Designing a nanobody against a bacterial DUF3303 domain-containing protein

The target, a DUF3303 domain-containing protein or one domain of it: MSASRRYEVKVTRTGLAPGRLAAPGRFDLIEVVSLDDMEVVLFWDVAARDTARMEAALREELARMGEEEFLARWSAVVSPDDI

The starting nanobody: EVQLVESGGGLVQPGGSLTLSCAASGFTLSDYFNAWYRQAPGKKRELVAGITRRGNTLYMDSVKGRFTISRDNAKNSVYLQMNSLRAEDTAVYYCATRSGGSGLVDEDYFDLWGQGTLVTVSS

The two are predicted to dock like this:
Amino acid sequence: MSASRRYEVKVTRTGLAPGRLAAPGRFDLIEVVSLDDMEVVLFWDVAARDTARMEAALREELARMGEEEFLARWSAVVSPDDI
Amino acid sequence: EVQLVESGGGLVQPGGSLTLSCAASGFTLSDYFNAWYRQAPGKKRELVAGITRRGNTLYMDSVKGRFTISRDNAKNSVYLQMNSLRAEDTAVYYCATRSGGSGLVDEDYFDLWGQGTLVTVSS
Repeated sequence: MSASRRYEVKVTRTGLAPGRLAAPGRFDLIEVVSLDDMEVVLFWDVAARDTARMEAALREELARMGEEEFLARWSAVVSPDDI
Repeated sequence: EVQLVESGGGLVQPGGSLTLSCAASGFTLSDYFNAWYRQAPGKKRELVAGITRRGNTLYMDSVKGRFTISRDNAKNSVYLQMNSLRAEDTAVYYCATRSGGSGLVDEDYFDLWGQGTLVTVSS
């Protein structure tokens, strides 16, 4: 059963420029939200240059993994380097 | 020696505003994820708003546009500005701090809690 039936990825960017053009020190917020109650389950501060890569990894694994595997895998991730 | 102390709770009319304050002592708030939780009678404790080490904010859906979390590093304090208050906002509000800078928002991952401040929204 795909985790995408339980969770949704939400990205909040702190600027309009693409991540590769973002000023150093700009950090975006990535959240995983439960669709049952719209509560935030996981969150990360992500350097803007890494936001797109982390979002893509999250969405790919959300589609591929089950709910428990997804949550266990991503609760251990502290930064994009842990992907 | 480390503690969080909330203040600013009280009785307010629907549509009114309150500002909650949370002062930390014995540690630096901005090294951690800081959050406001609330618990209404007979309900589980729920995350209201959070502010990350980098200053990014997150909110529960029902308070977006009405509540604002902020942090003043010079005063080692975090605040919750509550506007357009409704009866369903009535709860004890807790300030809490998580040791990690990212991860699960489940209350079991929060190491330090204040005693709480009561907010009552009633005619």

The site centers on a target strand that runs through the hydrophobic residues V40 to W44 and on to the acidic D45, with the target's F27, L29 and S75 to V78 nearby. Numbering is sequential along each chain, rather than by an antibody scheme, and every edit is to the binder. All structures and effects on binding described here are computed, not measured.

1. Problem: In CDR2, T52 touches target F43 and hydrogen-bonds to target D45, while R54 lies against target F27 and bonds to D45 through its backbone. In CDR3, L104 rests on target V41, L42 and S75. What does T52N+R54G+L104S do? Solution: Predicted affinity rises, and this variant becomes the working design. N52 keeps the D45 bond, adds one to the backbone of target D28 and meets target L29. G54 and S104 only graze the surface, but binder R53 takes over the contacts with F27 and D45. A better-seated CDR2 may explain the gain, though this variant does not separate the edits.

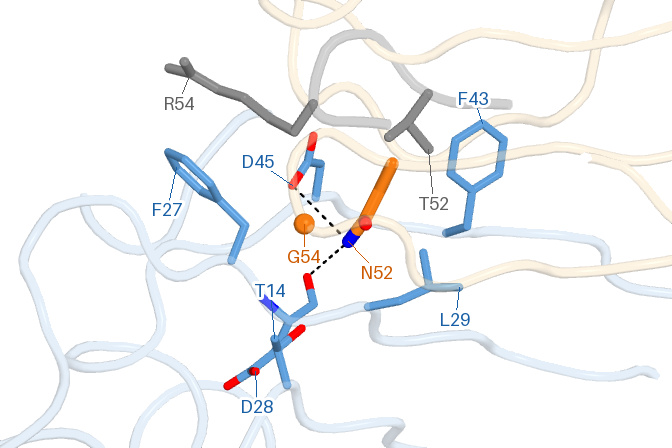
T52N and R54G near target F27, D28, L29 and D45, with old side chains in gray, new ones in orange and target residues in blue. Each close-up shows one of several predicted models, with close polar atoms joined by dashes; the text follows the consensus of the predictions, so the two can differ.

2. Problem: G54 brushes target T14 and F27. In CDR3, S102 skims the target around W44 and V78, and V105 sits on target V40, V41 and F43, pairing backbones with V41. How does G54T+S102Y+V105L fare? Solution: The calculation disfavors it. T54 bonds to target T14 and F27, and Y102 reaches target V46, S79 and P80. However, L105 keeps only F43, and binder R53 loses its backbone bond to target D45. The new contacts probably fail to repay the lost backbone bonds.

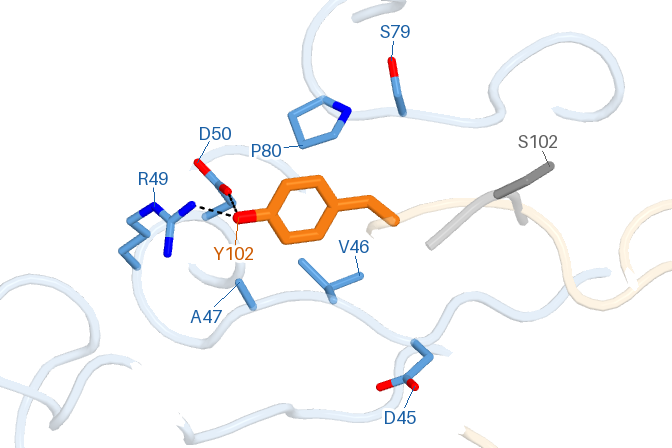
S102Y near target V46, S79 and P80, with the old binder laid onto the new pose.

3. Problem: Within CDR3, R98 leans on target F43, G101 lightly touches target F43, W44 and V78, and S104 grazes target V41 to F43. What follows from R98I+G101P+S104T? Solution: Predicted affinity falls sharply. No reliable complex emerges, so contacts cannot explain the loss. One possibility is that proline, which is rigid and lacks a backbone NH, restricts the loop, but the other edits may contribute.

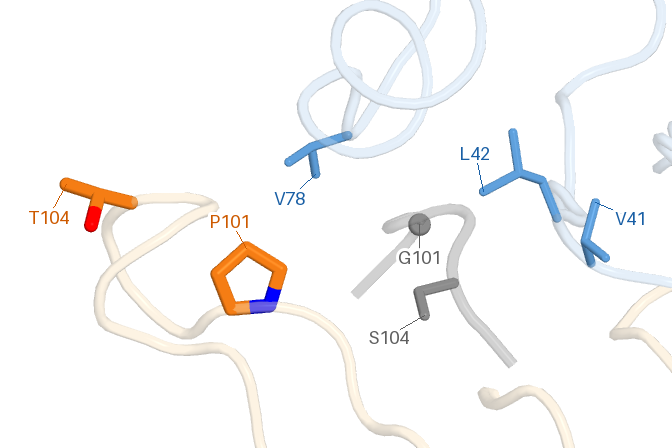
G101P and S104T laid onto the earlier pose, beside target V41, L42 and V78.

4. Problem: R53 lies against target F27 and holds target D45 by a salt bridge and a backbone hydrogen bond. V105 covers target V40, V41 and F43. What happens with R53Y+V105W? Solution: This variant is strongly disfavored, and its placement on the target is uncertain. Tyrosine cannot supply the positive charge, and tryptophan may be too large for the valine's place. Either could account for the result.

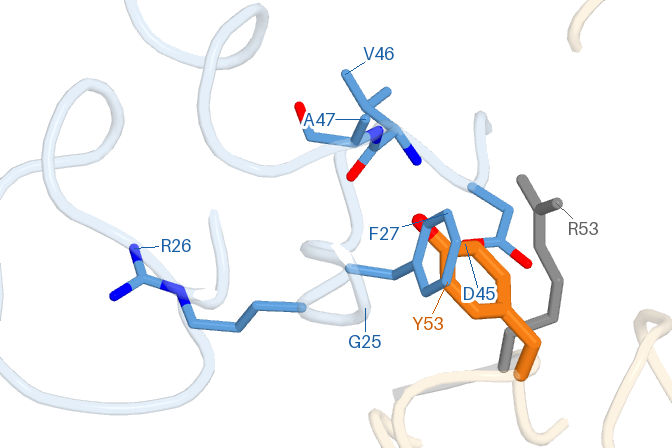
R53Y laid onto the earlier pose, near target F27 and D45.

5. Problem: G54 has only slight contact with target T14 and F27, while L58, also in CDR2, nestles against target L29, E31 and F43. What is the effect of G54F+L58F? Solution: There is a large fall in predicted affinity, with no dependable structure to inspect. The rings may crowd CDR2 against the target, although neither edit can be blamed individually.

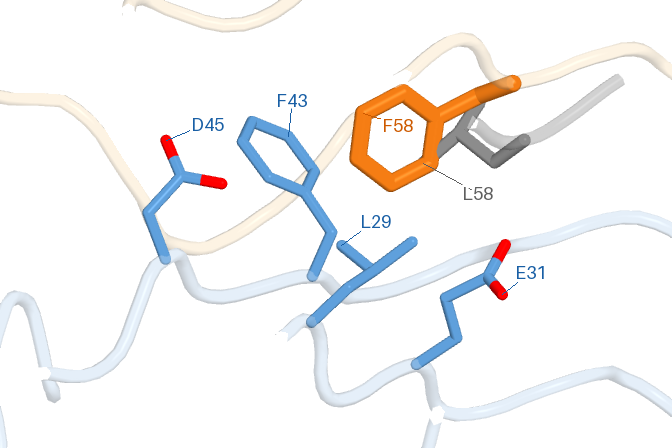
L58F among target L29, E31, F43 and D45.

6. Problem: S102 sits loosely beside target F43, W44, S75, V77 and V78. What does removing its side chain with S102G do? Solution: The calculation favors the edit, and it joins the working design. G102 forms a backbone-to-backbone hydrogen bond with target V78, and its neighbor G101 forms one with target D45. Glycine's small size and flexibility probably let the main chain settle closer to the target.

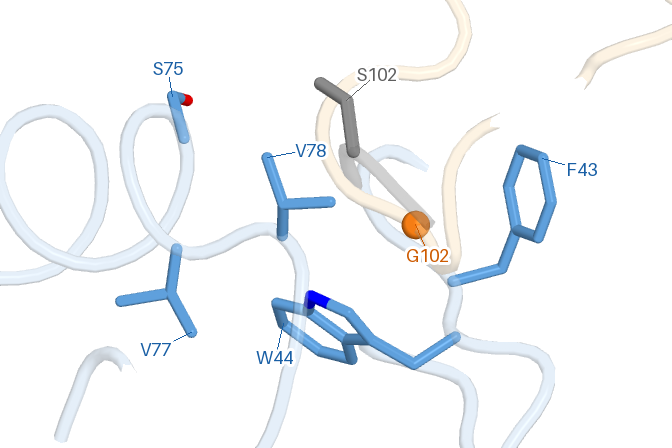
S102G beside target F43, W44, S75, V77 and V78.

7. Problem: S104 makes glancing contact with target V41, L42, F43 and S75. How does S104D compare? Solution: Predicted affinity falls. D104 touches the same residues just as lightly, and binder N52 even gains a bond to target D45, so the contacts do not explain the drop. A plausible cost is stripping water from a charged group beside a largely hydrophobic surface.

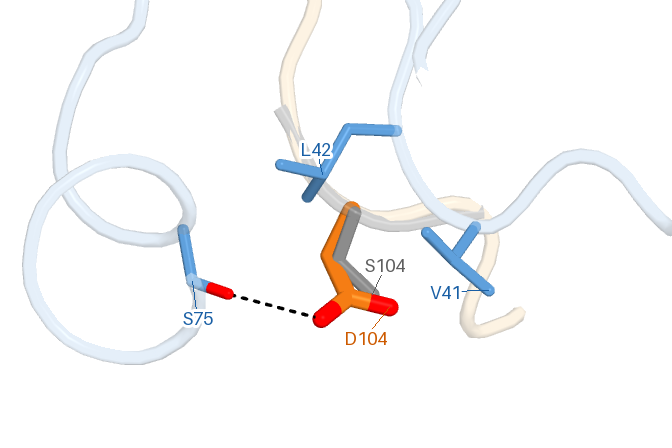
S104D next to target V41, L42 and S75.

8. Problem: L58 fits against target L29, E31 and F43. What comes of L58E? Solution: The edit is heavily disfavored, and the binder can no longer be placed with confidence. Glutamate likely gives up leucine's hydrophobic contact while bringing a negative charge near target E31. Because the edit stands alone, it shows that the prediction is sensitive to position 58.

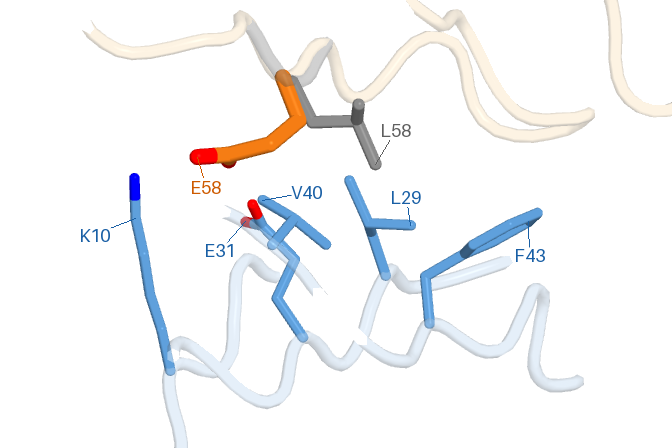
L58E laid onto the earlier pose, near target L29, E31 and F43.

9. Problem: R98 rests on target F43, and Y109, further along CDR3, just reaches target S75. Where does R98N+Y109A lead? Solution: Predicted affinity rises, and both edits are carried forward. N98 still meets F43, A109 has no lasting target contact, and binder N52 regains its hydrogen bond to target D45. The contacts change little, so the reason is unclear; shedding bulk may help the loop settle.

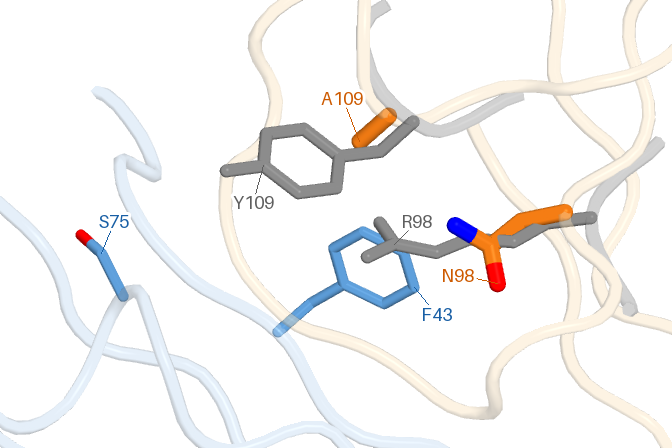
R98N and Y109A with target F43 and S75.

10. Problem: N52 touches target L29 and hydrogen-bonds to target D45 and the backbone of target D28. What if N52T restores the starting residue? Solution: The reversal is disfavored. T52 still touches L29 and D45 but makes neither bond, and binder N56 loses its bond to target T14. Asparagine's amide appears to span a gap that threonine's shorter reach cannot, which supports a role for T52N in the first variant.

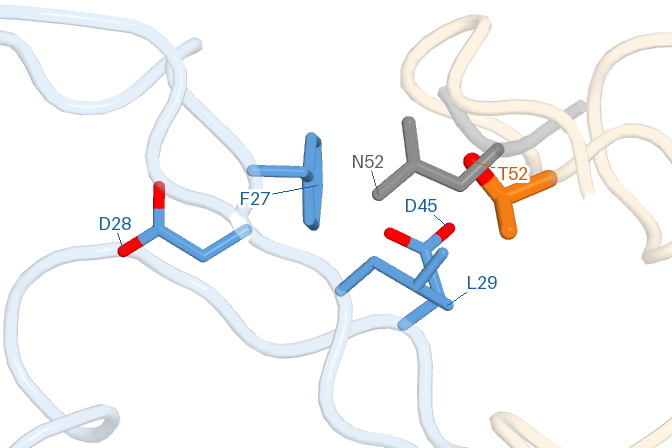
N52T beside target F27, D28, L29 and D45.

11. Problem: N52 links target D28 and D45, while R53 lies on target F27 and grips D45 through hydrogen bonds and a salt bridge. How does N52M+R53N turn out? Solution: Predicted affinity drops steeply. M52 shifts toward target F43 and W44 without hydrogen bonding, N53 hardly reaches D45, and binder N56 lets go of target T12 and T14. The polar network of CDR2 seems to unravel, despite a new backbone bond from binder G54 to D45.

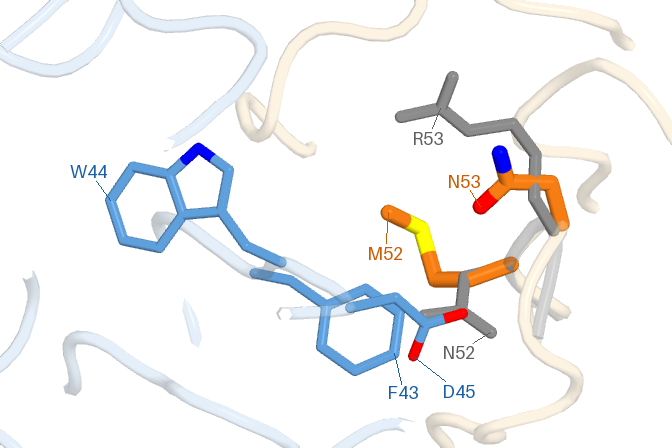
N52M and R53N near target F43, W44 and D45, with the old binder laid onto the new pose.

12. Problem: In the current working design, G102 only skims target F43, W44, V77 and V78. What does G102F bring? Solution: It lowers predicted affinity. The ring finds target S79 and P80, but binder G103 loses its backbone pairing with target F43, and binder N98 loses contact with that residue too. As with serine here, a side chain seems to hinder the close approach of the main chain.

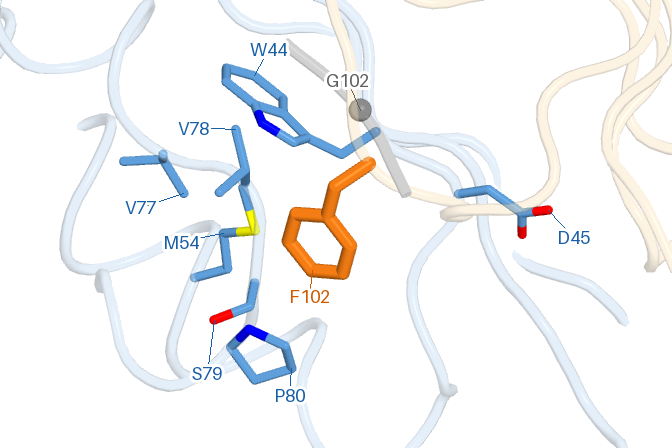
G102F near target W44, V78, S79 and P80.

13. Problem: G54 grazes target T14 and F27, and G103 in CDR3 pairs its backbone with that of target F43. What results from G54Y+G103S? Solution: The calculation strongly disfavors the pair and yields no trustworthy arrangement of the complex. Either glycine may provide room, or a backbone shape, that its replacement cannot.

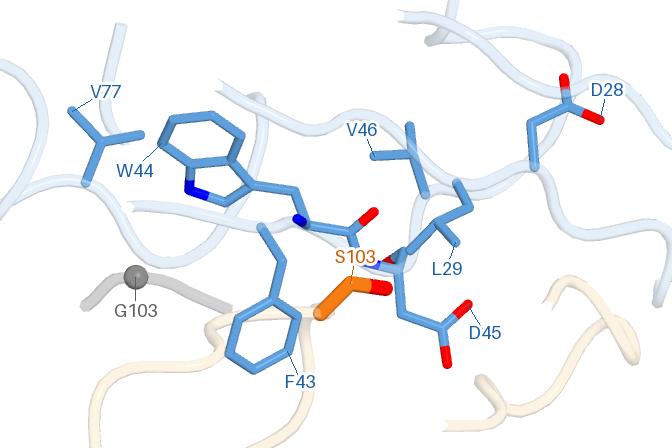
G103S laid onto the earlier pose, beside target F43, W44 and D45.

14. Problem: S104 lightly contacts target V41, L42, F43 and S75. What happens when S104L brings back the original leucine? Solution: Predicted affinity falls. L104 settles against target L42, while binder N98 loses its contact with target F43. The larger side chain may shift the loop slightly, so a hydrophobic residue beside a hydrophobic surface need not be an improvement.

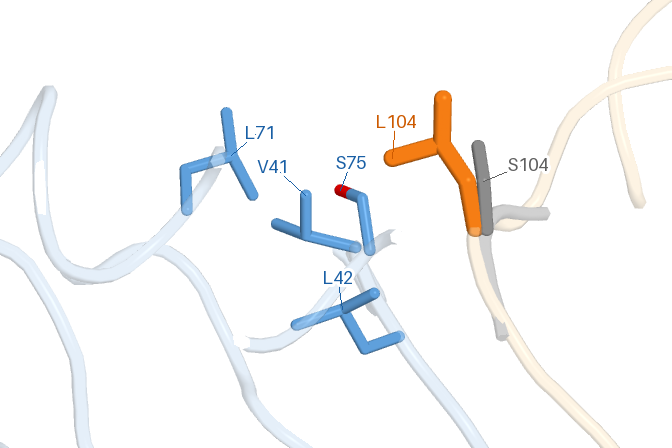
S104L near target V41, L42, L71 and S75.

15. Problem: F33 in CDR1 and N98 both press on target F43. N56 in CDR2 touches target T12 and L29 and hydrogen-bonds to target T14. How does F33G+N56G+N98Q fare? Solution: It is disfavored by a wide margin. G33 makes no stable contact, G56 and Q98 retain only faint ones, and binder N52 and R53 both lose hydrogen bonding to target D45. Uncovering F43 while loosening CDR2 is the likely cause, though each edit's share is unknown.

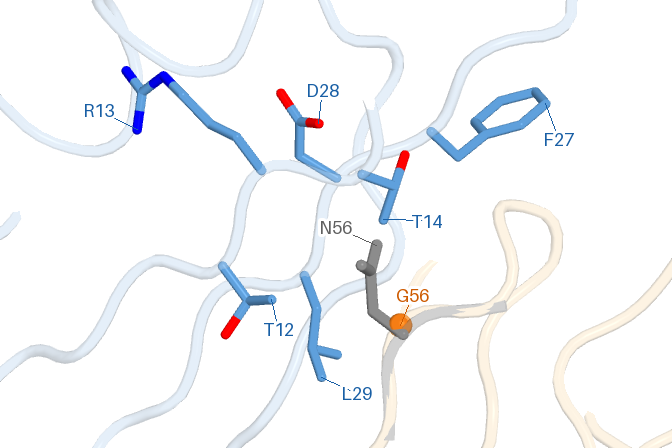
N56G beside target T12, T14 and L29.

16. Problem: N52 sits against target L29 and bonds to target D45 and the backbone of target D28. What does the similarly shaped aspartate of N52D do? Solution: Predicted affinity falls a long way. D52 still touches L29 and D45, but the hydrogen bonds vanish and its negative charge lies close to that of D45. Aspartate lacks asparagine's donor NH2, so the edit probably trades attraction for repulsion.

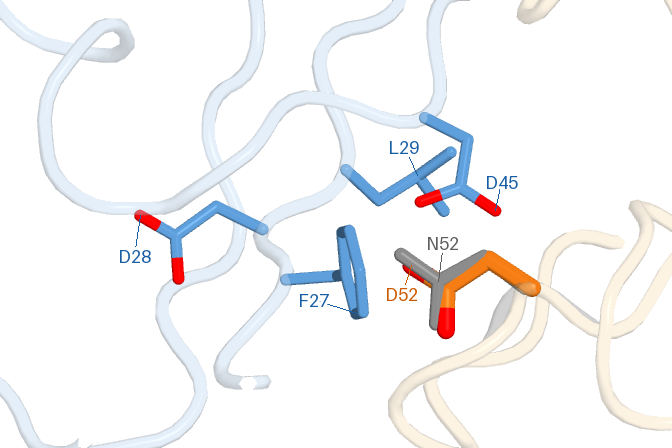
N52D among target F27, D28, L29 and D45.

17. Problem: G101 pairs backbones with target D45. V105 does so with target V41, while also touching target V40 and F43. What is the outcome of G101S+V105I? Solution: The calculation disfavors it. S101 keeps its D45 bond and adds bonding to target V78. I105 keeps the hydrophobic contacts but loses the backbone bond to V41, and binder N98 comes away from F43. These losses may outweigh the gains, although neither edit is tested alone.

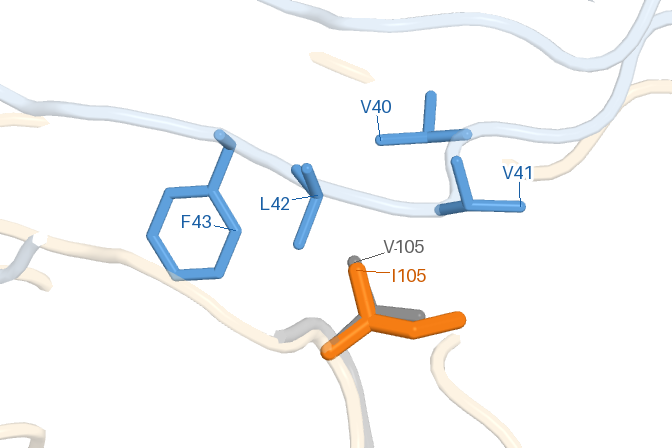
V105I against target V40, V41, L42 and F43.

The best design overall carries T52N+R54G+R98N+S102G+S104's place of origin aside, the edits kept from variants 1, 6 and 9, that is, T52N+R54G+R98N+S102G+L104S+Y109A. Its predicted affinity is far above that of the start, and its interface is modelled with confidence.

Its sequence: EVQLVESGGGLVQPGGSLTLSCAASGFTLSDYFNAWYRQAPGKKRELVAGINRGGNTLYMDSVKGRFTISRDNAKNSVYLQMNSLRAEDTAVYYCATNSGGGGSVDEDAFDLWGQGTLVTVSS

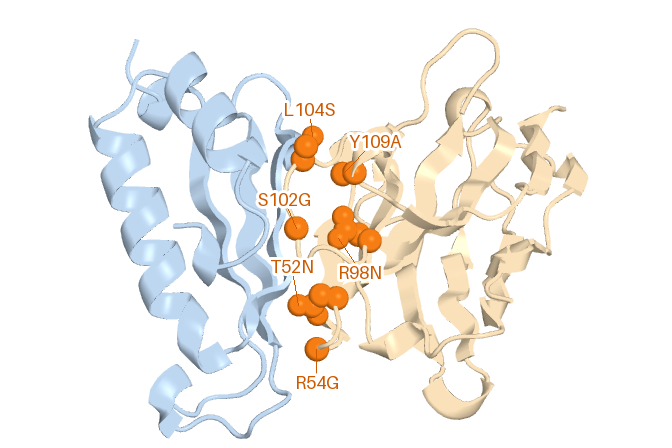
The whole final complex, with the target in pale blue, the binder in pale orange and side chains that differ from the start as orange spheres.

The predictions favor a binder that meets target D45 with hydrogen-bond donors and a positive charge. Asparagine at binder position 52 bridges to the backbone of target D28, R53 supplies the salt bridge, and N56 reaches target T14. Target F43 is best kept covered, here by binder F33, L58, N98, V105 and F110, with a hydrophobic side chain of moderate size at 58 and 105.

In CDR3, the calculation prefers small residues that let backbone meet backbone. Binder G101, G103 and V105 pair with target D45, F43 and V41, respectively, while glycine at 102 and serine at 104 fare best among the residues tried.

The predictions argue against acidic residues at binder positions 52, 58 and 104, and against bulk at 102 or 104. Larger residues at 54 or 105 also deserve caution, though that evidence comes only from combined edits. Across these variants, new side-chain contacts tend not to raise predicted affinity when they come with a loss of backbone pairing to the target strand.